Client: Which surface of the target does this nanobody cover? The target is a MerR family transcriptional regulator from Bdellovibrionales.

Target sequence: MSMGKVKETMSIGTLSKQTGIGIETIRFYERLGLVVPIGRKSSGYRIFDDGSLKALGFIKHAKELGFSLNEIQELLSLKADKKSKCQNVQVKAATQLESVNEKIKNLERIKTTLTTLIQQCKQRKTNSECPILDALEYEEKL

Starting nanobody: DVQLQESGGGLVQAGGSLRLSCAASGSISGMITVGWWRQAPGKEREFVARIYLGDDTALADSVKGRFTISIDSAENTLALQMNRLKPEDTAVYYCFAARGRYYWGQGTQVTVSS

Predicted complex (target, then binder):
Amino acid sequence: MSMGKVKETMSIGTLSKQTGIGIETIRFYERLGLVVPIGRKSSGYRIFDDGSLKALGFIKHAKELGFSLNEIQELLSLKADKKSKCQNVQVKAATQLESVNEKIKNLERIKTTLTTLIQQCKQRKTNSECPILDALEYEEKL
Amino acid sequence: DVQLQESGGGLVQAGGSLRLSCAASGSISGMITVGWWRQAPGKEREFVARIYLGDDTALADSVKGRFTISIDSAENTLALQMNRLKPEDTAVYYCFAARGRYYWGQGTQVTVSS
Repeated sequence: MSMGKVKETMSIGTLSKQTGIGIETIRFYERLGLVVPIGRKSSGYRIFDDGSLKALGFIKHAKELGFSLNEIQELLSLKADKKSKCQNVQVKAATQLESVNEKIKNLERIKTTLTTLIQQCKQRKTNSECPILDALEYEEKL
Repeated sequence: DVQLQESGGGLVQAGGSLRLSCAASGSISGMITVGWWRQAPGKEREFVARIYLGDDTALADSVKGRFTISIDSAENTLALQMNRLKPEDTAVYYCFAARGRYYWGQGTQVTVSS
């Protein structure tokens, strides 16, 4: 049985309240075509539907996981391509995973650097008043 | 970049039908949103219909039950079937596709005579 749901319409303010995403950020996503209004009220205000809530939720969750906006668009594009074979989707998802793994490696390197600098401060190194500030000033100490 | 080209516009009597087509130079299946907007003389561009993620379809209230939007992935085209046309449907119809930015066609004129 096909489910013929009546889609609720909502304002950008309602979208913002329900998603926790600021109105200006929702307008930015609209300009990128990530959220598209489904019409206007006679007063001129844009109206949106439940699809917009789902779209904003997807974006919000992906950003919370550290995906960039470009990567989120690629994930949505993979979802949009209904004729992609599973292997084609897997290949595109693997590219996204590789980007995430690189970010993890960079964050681990940053963690190691900060750990080392904090340790140097605790050992009261006498060749610098503050090793952390010194390292931030000179690229070779990072 | 994706280039979009509309076709199928023209003059039609009220109550008649037209089918607009939008050919894309790049894959339309990978677009996040595709659809149609229209602009009547002296008015702002207004939403007509869109497909989100290939299957989530929405139409403006003014065209629900009369217009149908679809993707033909094999032909790499977006279509708008317009039935029971009214004089107030007279406008330039623009195809759009979006992924990171909007891509717009140049528009096709639809004129509905009473």

Consultant: It covers target Glu30 to Ile38, a patch around Asp49 and Ala55, and the helical face from Gln73 to Ala80, using all three CDR loops and some framework. Numbering is sequential along each chain, with no antibody scheme. All structures and binding effects here are computed predictions, not experimental findings. Each variant is compared with the template, the best design so far.

Client: Suppose Ala58Phe were present in the nanobody. Would it become a poorer binder?

Consultant: No, it is predicted to be about as good as before. In CDR2, alanine only grazes target Ile38 and Asp49, while phenylalanine rests against both. The fuller contact brings no evident benefit, so the template stays.

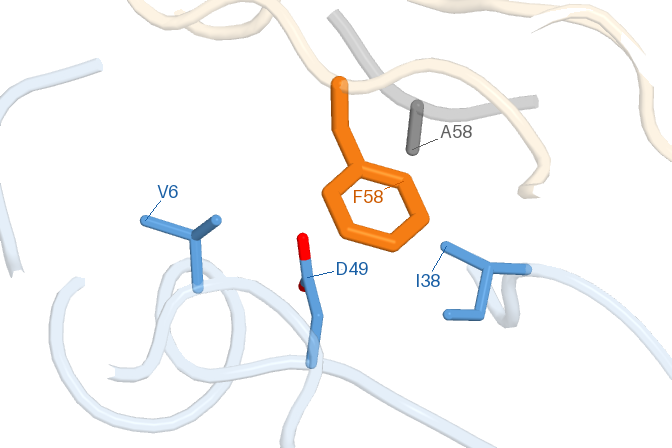
Ala58Phe, with the old side chain gray, the new one orange, and target Val6, Ile38 and Asp49 blue. Only one of the repeated predictions is pictured each time, with dashes for its possible hydrogen bonds; the text counts only contacts that most of the models share.

Client: What's Tyr52Trp likely to do to binding?

Consultant: Likely nothing. This CDR2 tyrosine lies against target Ala55, and tryptophan keeps that contact while reaching Lys54. There seems to be room for a larger ring, but tyrosine stays.

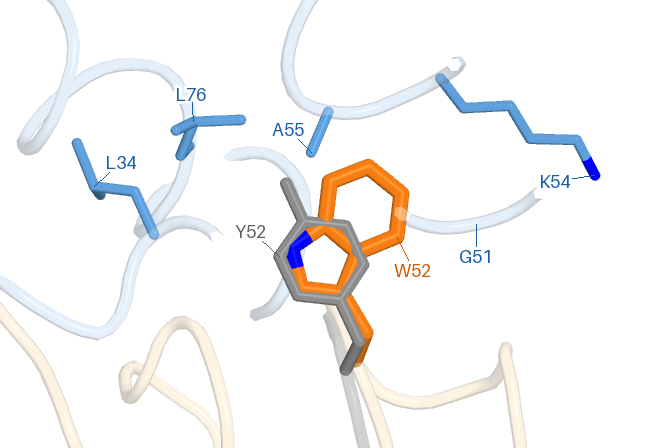
Tyr52Trp beside target Leu34, Gly51, Lys54, Ala55 and Leu76.

Client: Would the Ile32Thr variant bind better or worse than the template?

Consultant: Worse, by prediction. Ile32 in CDR1 nestles against target Leu34, Gln73 and Leu76, whereas threonine only brushes Gly33 and Leu76. A smaller, more polar side chain probably covers those leucines poorly. Isoleucine remains.

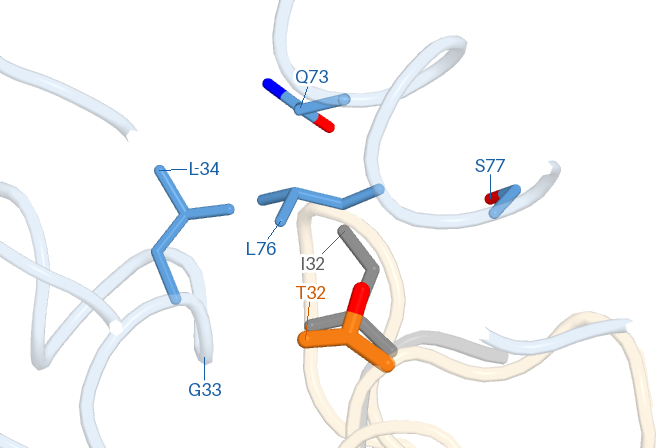
Ile32Thr among target Gly33, Leu34, Gln73 and Leu76.

Client: Does Tyr102Asp strengthen the binder's hold on the target?

Consultant: No, predicted binding gets far weaker, and the mutation is dropped. Tyr102 in CDR3 hydrogen-bonds to the backbone of target Glu30 and leans on Arg31 and Gly33. The variant has no reliable placement on the target. Plausibly, a short, negative side chain replaces neither the ring's surface nor its hydrogen-bond donor.

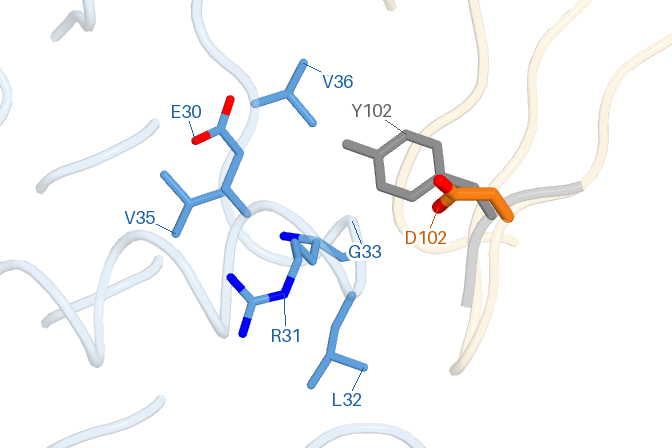
Tyr102Asp with target Glu30, Arg31 and Gly33.

Client: What consequence does Thr57Leu have for binding?

Consultant: None to speak of in the predictions. Neither residue at this CDR2 position keeps steady contact with the target, so the added hydrophobic surface presumably has nothing to cover. Threonine stays.

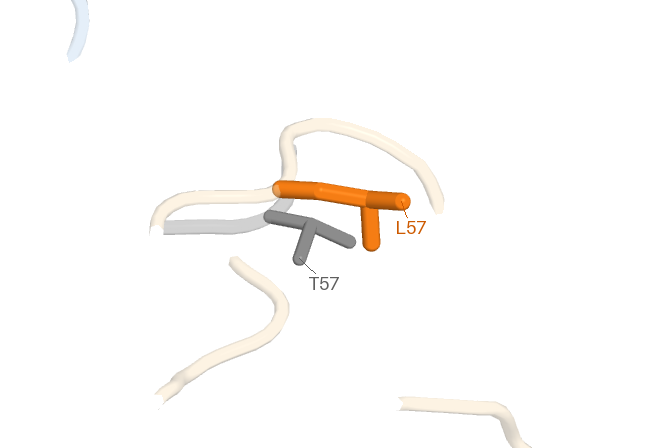
Thr57Leu, with no target residue close enough to draw.

Client: Suppose Leu59Ile were present. Would binding suffer?

Consultant: No, it is expected to be about as good. The branching of this CDR2 side chain changes, but neither form consistently reaches the target. The template keeps leucine.

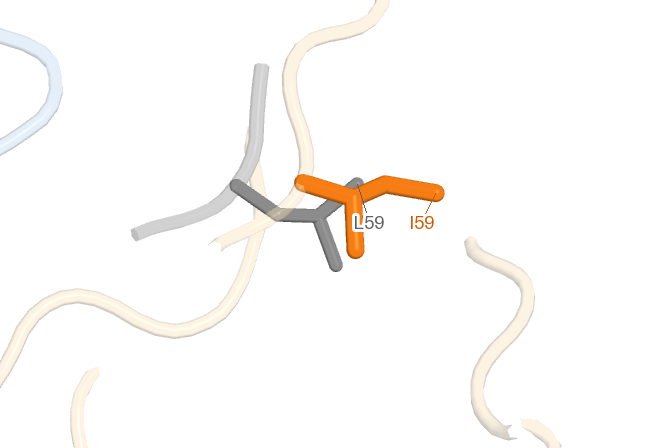
Leu59Ile, with no target residue within drawing range.

Client: What's Ile32Tyr likely to do?

Consultant: Likely nothing overall. Tyrosine keeps isoleucine's contacts with target Leu34, Gln73 and Leu76, adds Gly33 and Ser77, and hydrogen-bonds to Gln73's side chain and backbone. Binder Tyr52 also gains a hydrogen bond to the target's Leu34 backbone. However, binder Arg99 stops resting on Ser77, and binder Gly100 loses its backbone bond to Gln73. These changes may cancel, and isoleucine stays.

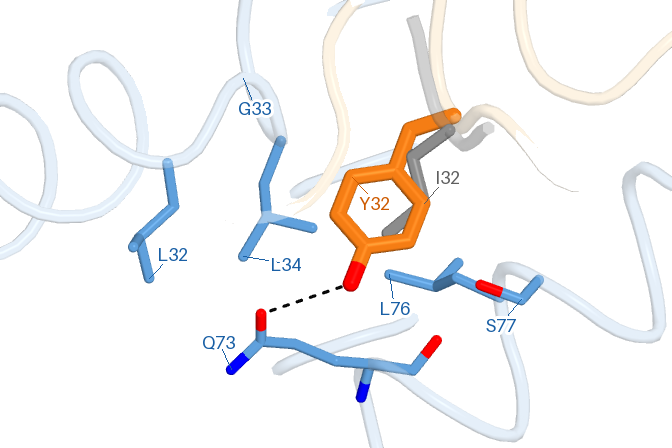
Ile32Tyr among target Gly33, Leu34, Gln73, Leu76 and Ser77.

Client: Would the Arg101Lys variant bind better or worse?

Consultant: Neither; it is modelled as about the same and is not adopted. Both CDR3 side chains are positive and only skim target Leu32, so little changes at the interface.

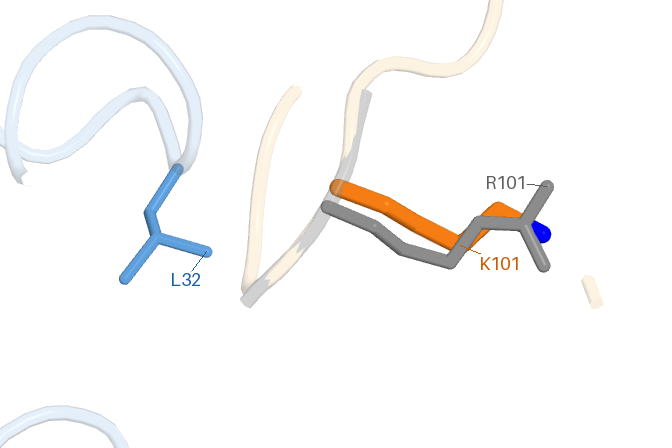
Arg101Lys near target Leu32.

Client: Does Gly30Gln strengthen the hold?

Consultant: No, predicted binding stays roughly where it was. The CDR1 backbone keeps its hydrogen bond to target Ser77, and glutamine adds packing and a hydrogen bond with Asp81. That may only repay the cost of shedding water and ordering a flexible side chain. Glycine remains.

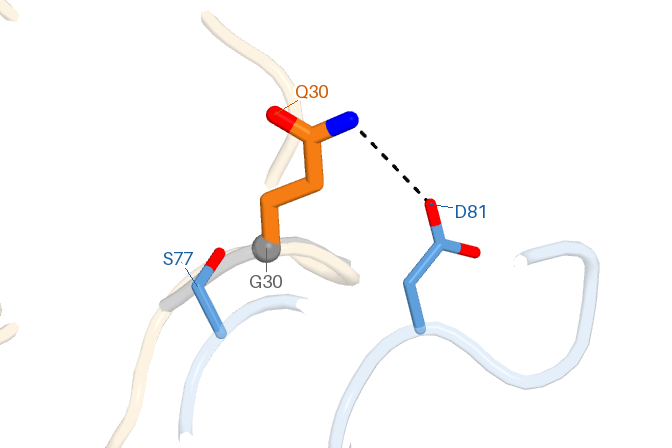
Gly30Gln with target Ser77 and Asp81.

Client: What consequence does Arg99Leu have?

Consultant: Computed binding is essentially unchanged. Arg99 in CDR3 rests on target Ser77 and hydrogen-bonds to it, while leucine makes only glancing contact with Leu32, Gln73 and Ser77. Arginine stays, though its hydrogen bond appears dispensable.

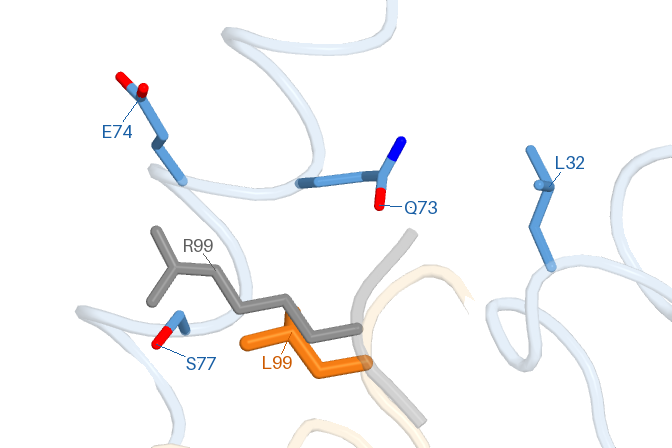
Arg99Leu with target Leu32, Gln73, Glu74 and Ser77.

Client: Suppose Thr57Tyr were present. Would this be a poorer binder?

Consultant: No, about as good, by prediction. Position 57, previously without a steady partner, gains a hydrogen bond from its backbone to target Lys7, and binder Tyr52 gains one to the target's Leu34 backbone. The contacts don't explain why no benefit follows. The template stands.

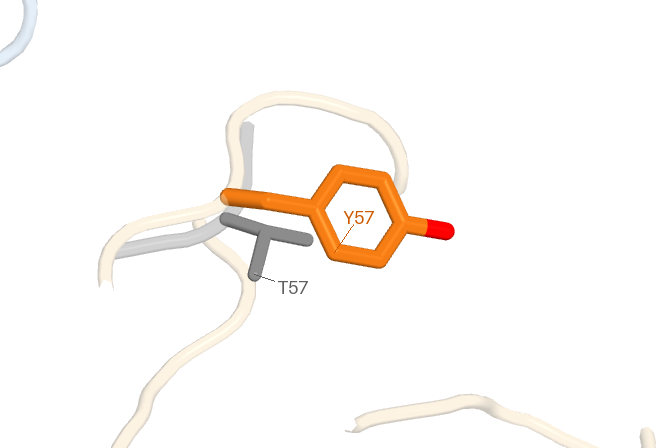
Thr57Tyr, with no target residue near enough to be shown.

Client: What's Leu53Phe likely to do to binding?

Consultant: Likely enhance it, according to the predictions, so Phe53 enters the template. In CDR2, leucine contacts target Leu76, Lys79 and Ala80, while phenylalanine sits against Ala55, Leu76 and Lys79. Neighbouring binder Tyr52 leaves Ala55 for target Val35 and Gly51 and gains a hydrogen bond to the Val36 backbone. The ring may both fill this largely nonpolar site better and help seat its neighbour.

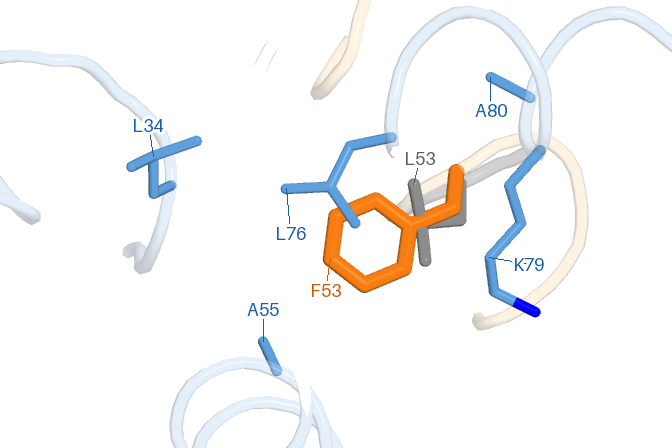
Leu53Phe among target Leu34, Ala55, Leu76, Lys79 and Ala80.

Client: Would a variant with Tyr52Phe and Phe53Asp bind better or worse than this template?

Consultant: Far worse, by prediction, and neither mutation is kept. In the template, Tyr52 touches target Val35, Val36, Gly51 and Ser52, hydrogen-bonding to Ser52 and the Val36 backbone, while Phe53 covers Ala55, Leu76 and Lys79. The variant cannot be placed with confidence. Losing the hydroxyl or putting charge on a nonpolar patch could each hurt, and the pair doesn't separate them.

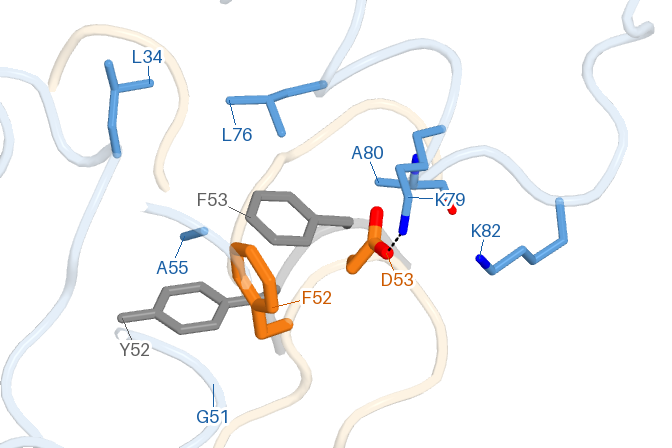
Tyr52Phe and Phe53Asp with target Gly51, Ala55, Leu76 and Lys79.

Client: Do Arg50Ser and Tyr102Lys together strengthen the hold?

Consultant: No, modelled binding gets much weaker, so the template stays. Binder Arg50 in CDR2 forms a salt bridge with target Asp49, and binder Tyr102 engages Glu30, Arg31 and Gly33. Serine cannot make that bridge and lysine lacks the ring, but with paired mutations and no trustworthy bound structure, neither can be singled out.

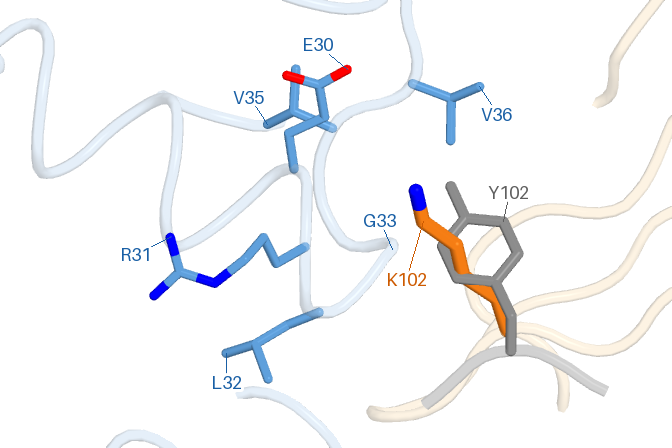
Tyr102Lys with target Glu30, Arg31 and Gly33.

Client: What consequence does Tyr52Phe have alone?

Consultant: Predicted binding becomes far weaker. Phenylalanine lacks tyrosine's hydrogen bonds to target Ser52 and the Val36 backbone, and settles against Leu34, Gly51 and Ala55. Binder Ser29 gains contact with target Asp81, and binder Asp55 gains packing and a salt bridge with Lys82, without making up the loss. Only the hydroxyl is removed, so it probably anchors this loop. Tyrosine stays.

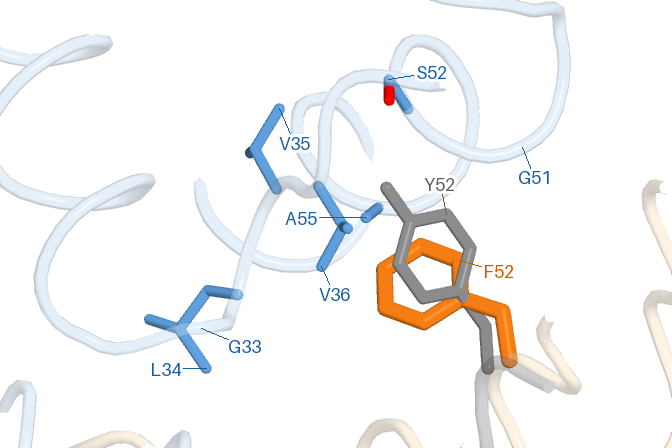
Tyr52Phe among target Leu34, Val35, Val36, Gly51, Ser52 and Ala55.

Client: Suppose Met31Asp were present. Would the nanobody bind more poorly?

Consultant: Yes, far more poorly in the predictions, so methionine remains. This CDR1 residue only grazes target Ala80, and the variant's bound position is uncertain, so contacts don't explain the loss. Perhaps methionine supports the loop's shape, or a charge is unwelcome here.

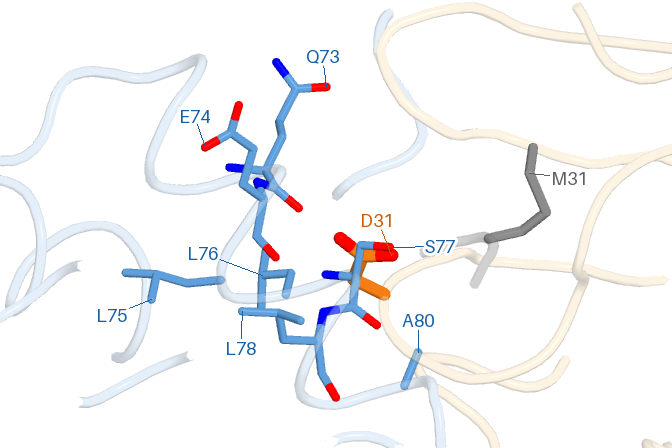
Met31Asp laid onto the template's pose, with target Gln73, Leu76, Ser77 and Ala80.

Client: What's Arg99Tyr likely to do to binding?

Consultant: It is predicted to enhance it, and Tyr99 joins the template. Arginine's hydrogen bond to target Ser77 goes, but tyrosine lies against both Gln73 and Ser77, a helical turn apart. Since leucine only skims them and changes little, a broad ring may matter more than hydrophobicity alone.

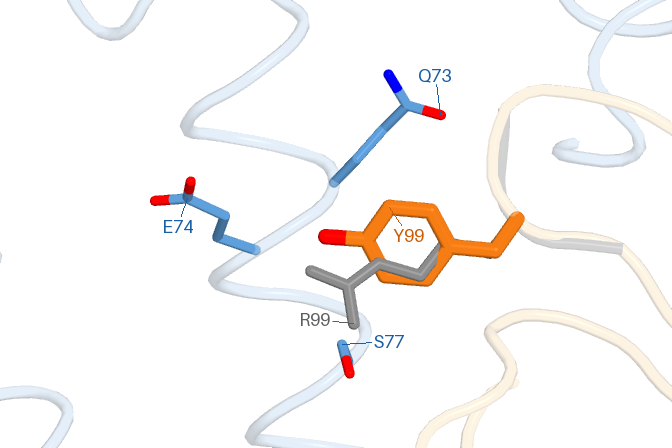
Arg99Tyr with target Gln73, Glu74 and Ser77.

Client: Would a variant with Gly54Asp and Tyr102Gln bind better or worse?

Consultant: Better than the template, by prediction, and both are kept. Binder Tyr102 at this stage rests on target Arg31 and Gly33; glutamine keeps the Arg31 contact and hydrogen-bonds to the backbones of Glu30 and Arg31. In CDR2, Gly54 brushes target Ala80 and Lys82, while aspartate brushes target Lys54 and Lys79, whose positive charges may suit it. Binder Trp37 and Arg50 also gain contact with target Val36, and binder Tyr52 with Ala55. Neither mutation is tested alone, so the credit can't be assigned.

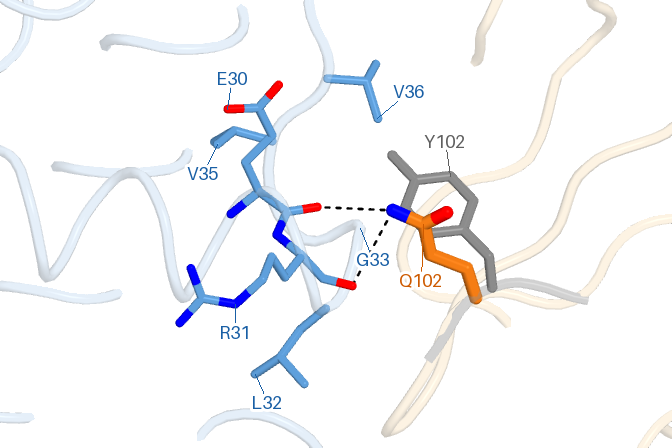
Tyr102Gln with target Glu30, Arg31 and Gly33.

Client: Which design comes out best?

Consultant: The one carrying Leu53Phe, Gly54Asp, Arg99Tyr and Tyr102Gln. It is predicted to bind far better than the start, with a confidently modelled interface.

Its sequence: DVQLQESGGGLVQAGGSLRLSCAASGSISGMITVGWWRQAPGKEREFVARIYFDDDTALADSVKGRFTISIDSAENTLALQMNRLKPEDTAVYYCFAAYGRQYWGQGTQVTVSS

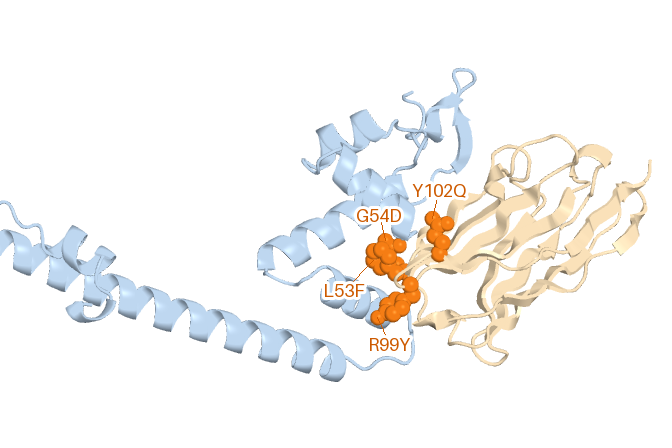
The whole final complex, target pale blue and binder pale orange, with side chains that differ from the start as orange spheres.

Client: So what does this target want from a binder?

Consultant: The predictions favor aromatic rings against its helices: binder Phe53 over target Ala55, Phe58, Leu76, Lys79 and Ala80, and binder Tyr99 along Gln73 and Ser77. Beside Phe53, they favor Tyr52 with its hydroxyl, bonding to target Ser52 and the Val36 backbone; tryptophan is tolerated there in the starting design. Binder position 32 seems to need bulk, with isoleucine or tyrosine serving. At 102, neutral side chains able to hydrogen-bond to the target backbone fit: tyrosine, or glutamine alongside Asp54.

Around these, binder Thr33, Trp37, Phe47 and Phe96 cover target Val36 and Ile38, while binder Arg50, Asp55 and Asp56 pair with target Asp49, Lys82 and Lys54 respectively, though none is tested alone.

The predictions disfavor aspartate at binder positions 31 and 102, threonine at 32 and phenylalanine at 52. Aspartate at 53, serine at 50 and lysine at 102 are suspect only from paired mutations. The substitutions tried at 30, 57, 58, 59 and 101 change little, even where they add contacts.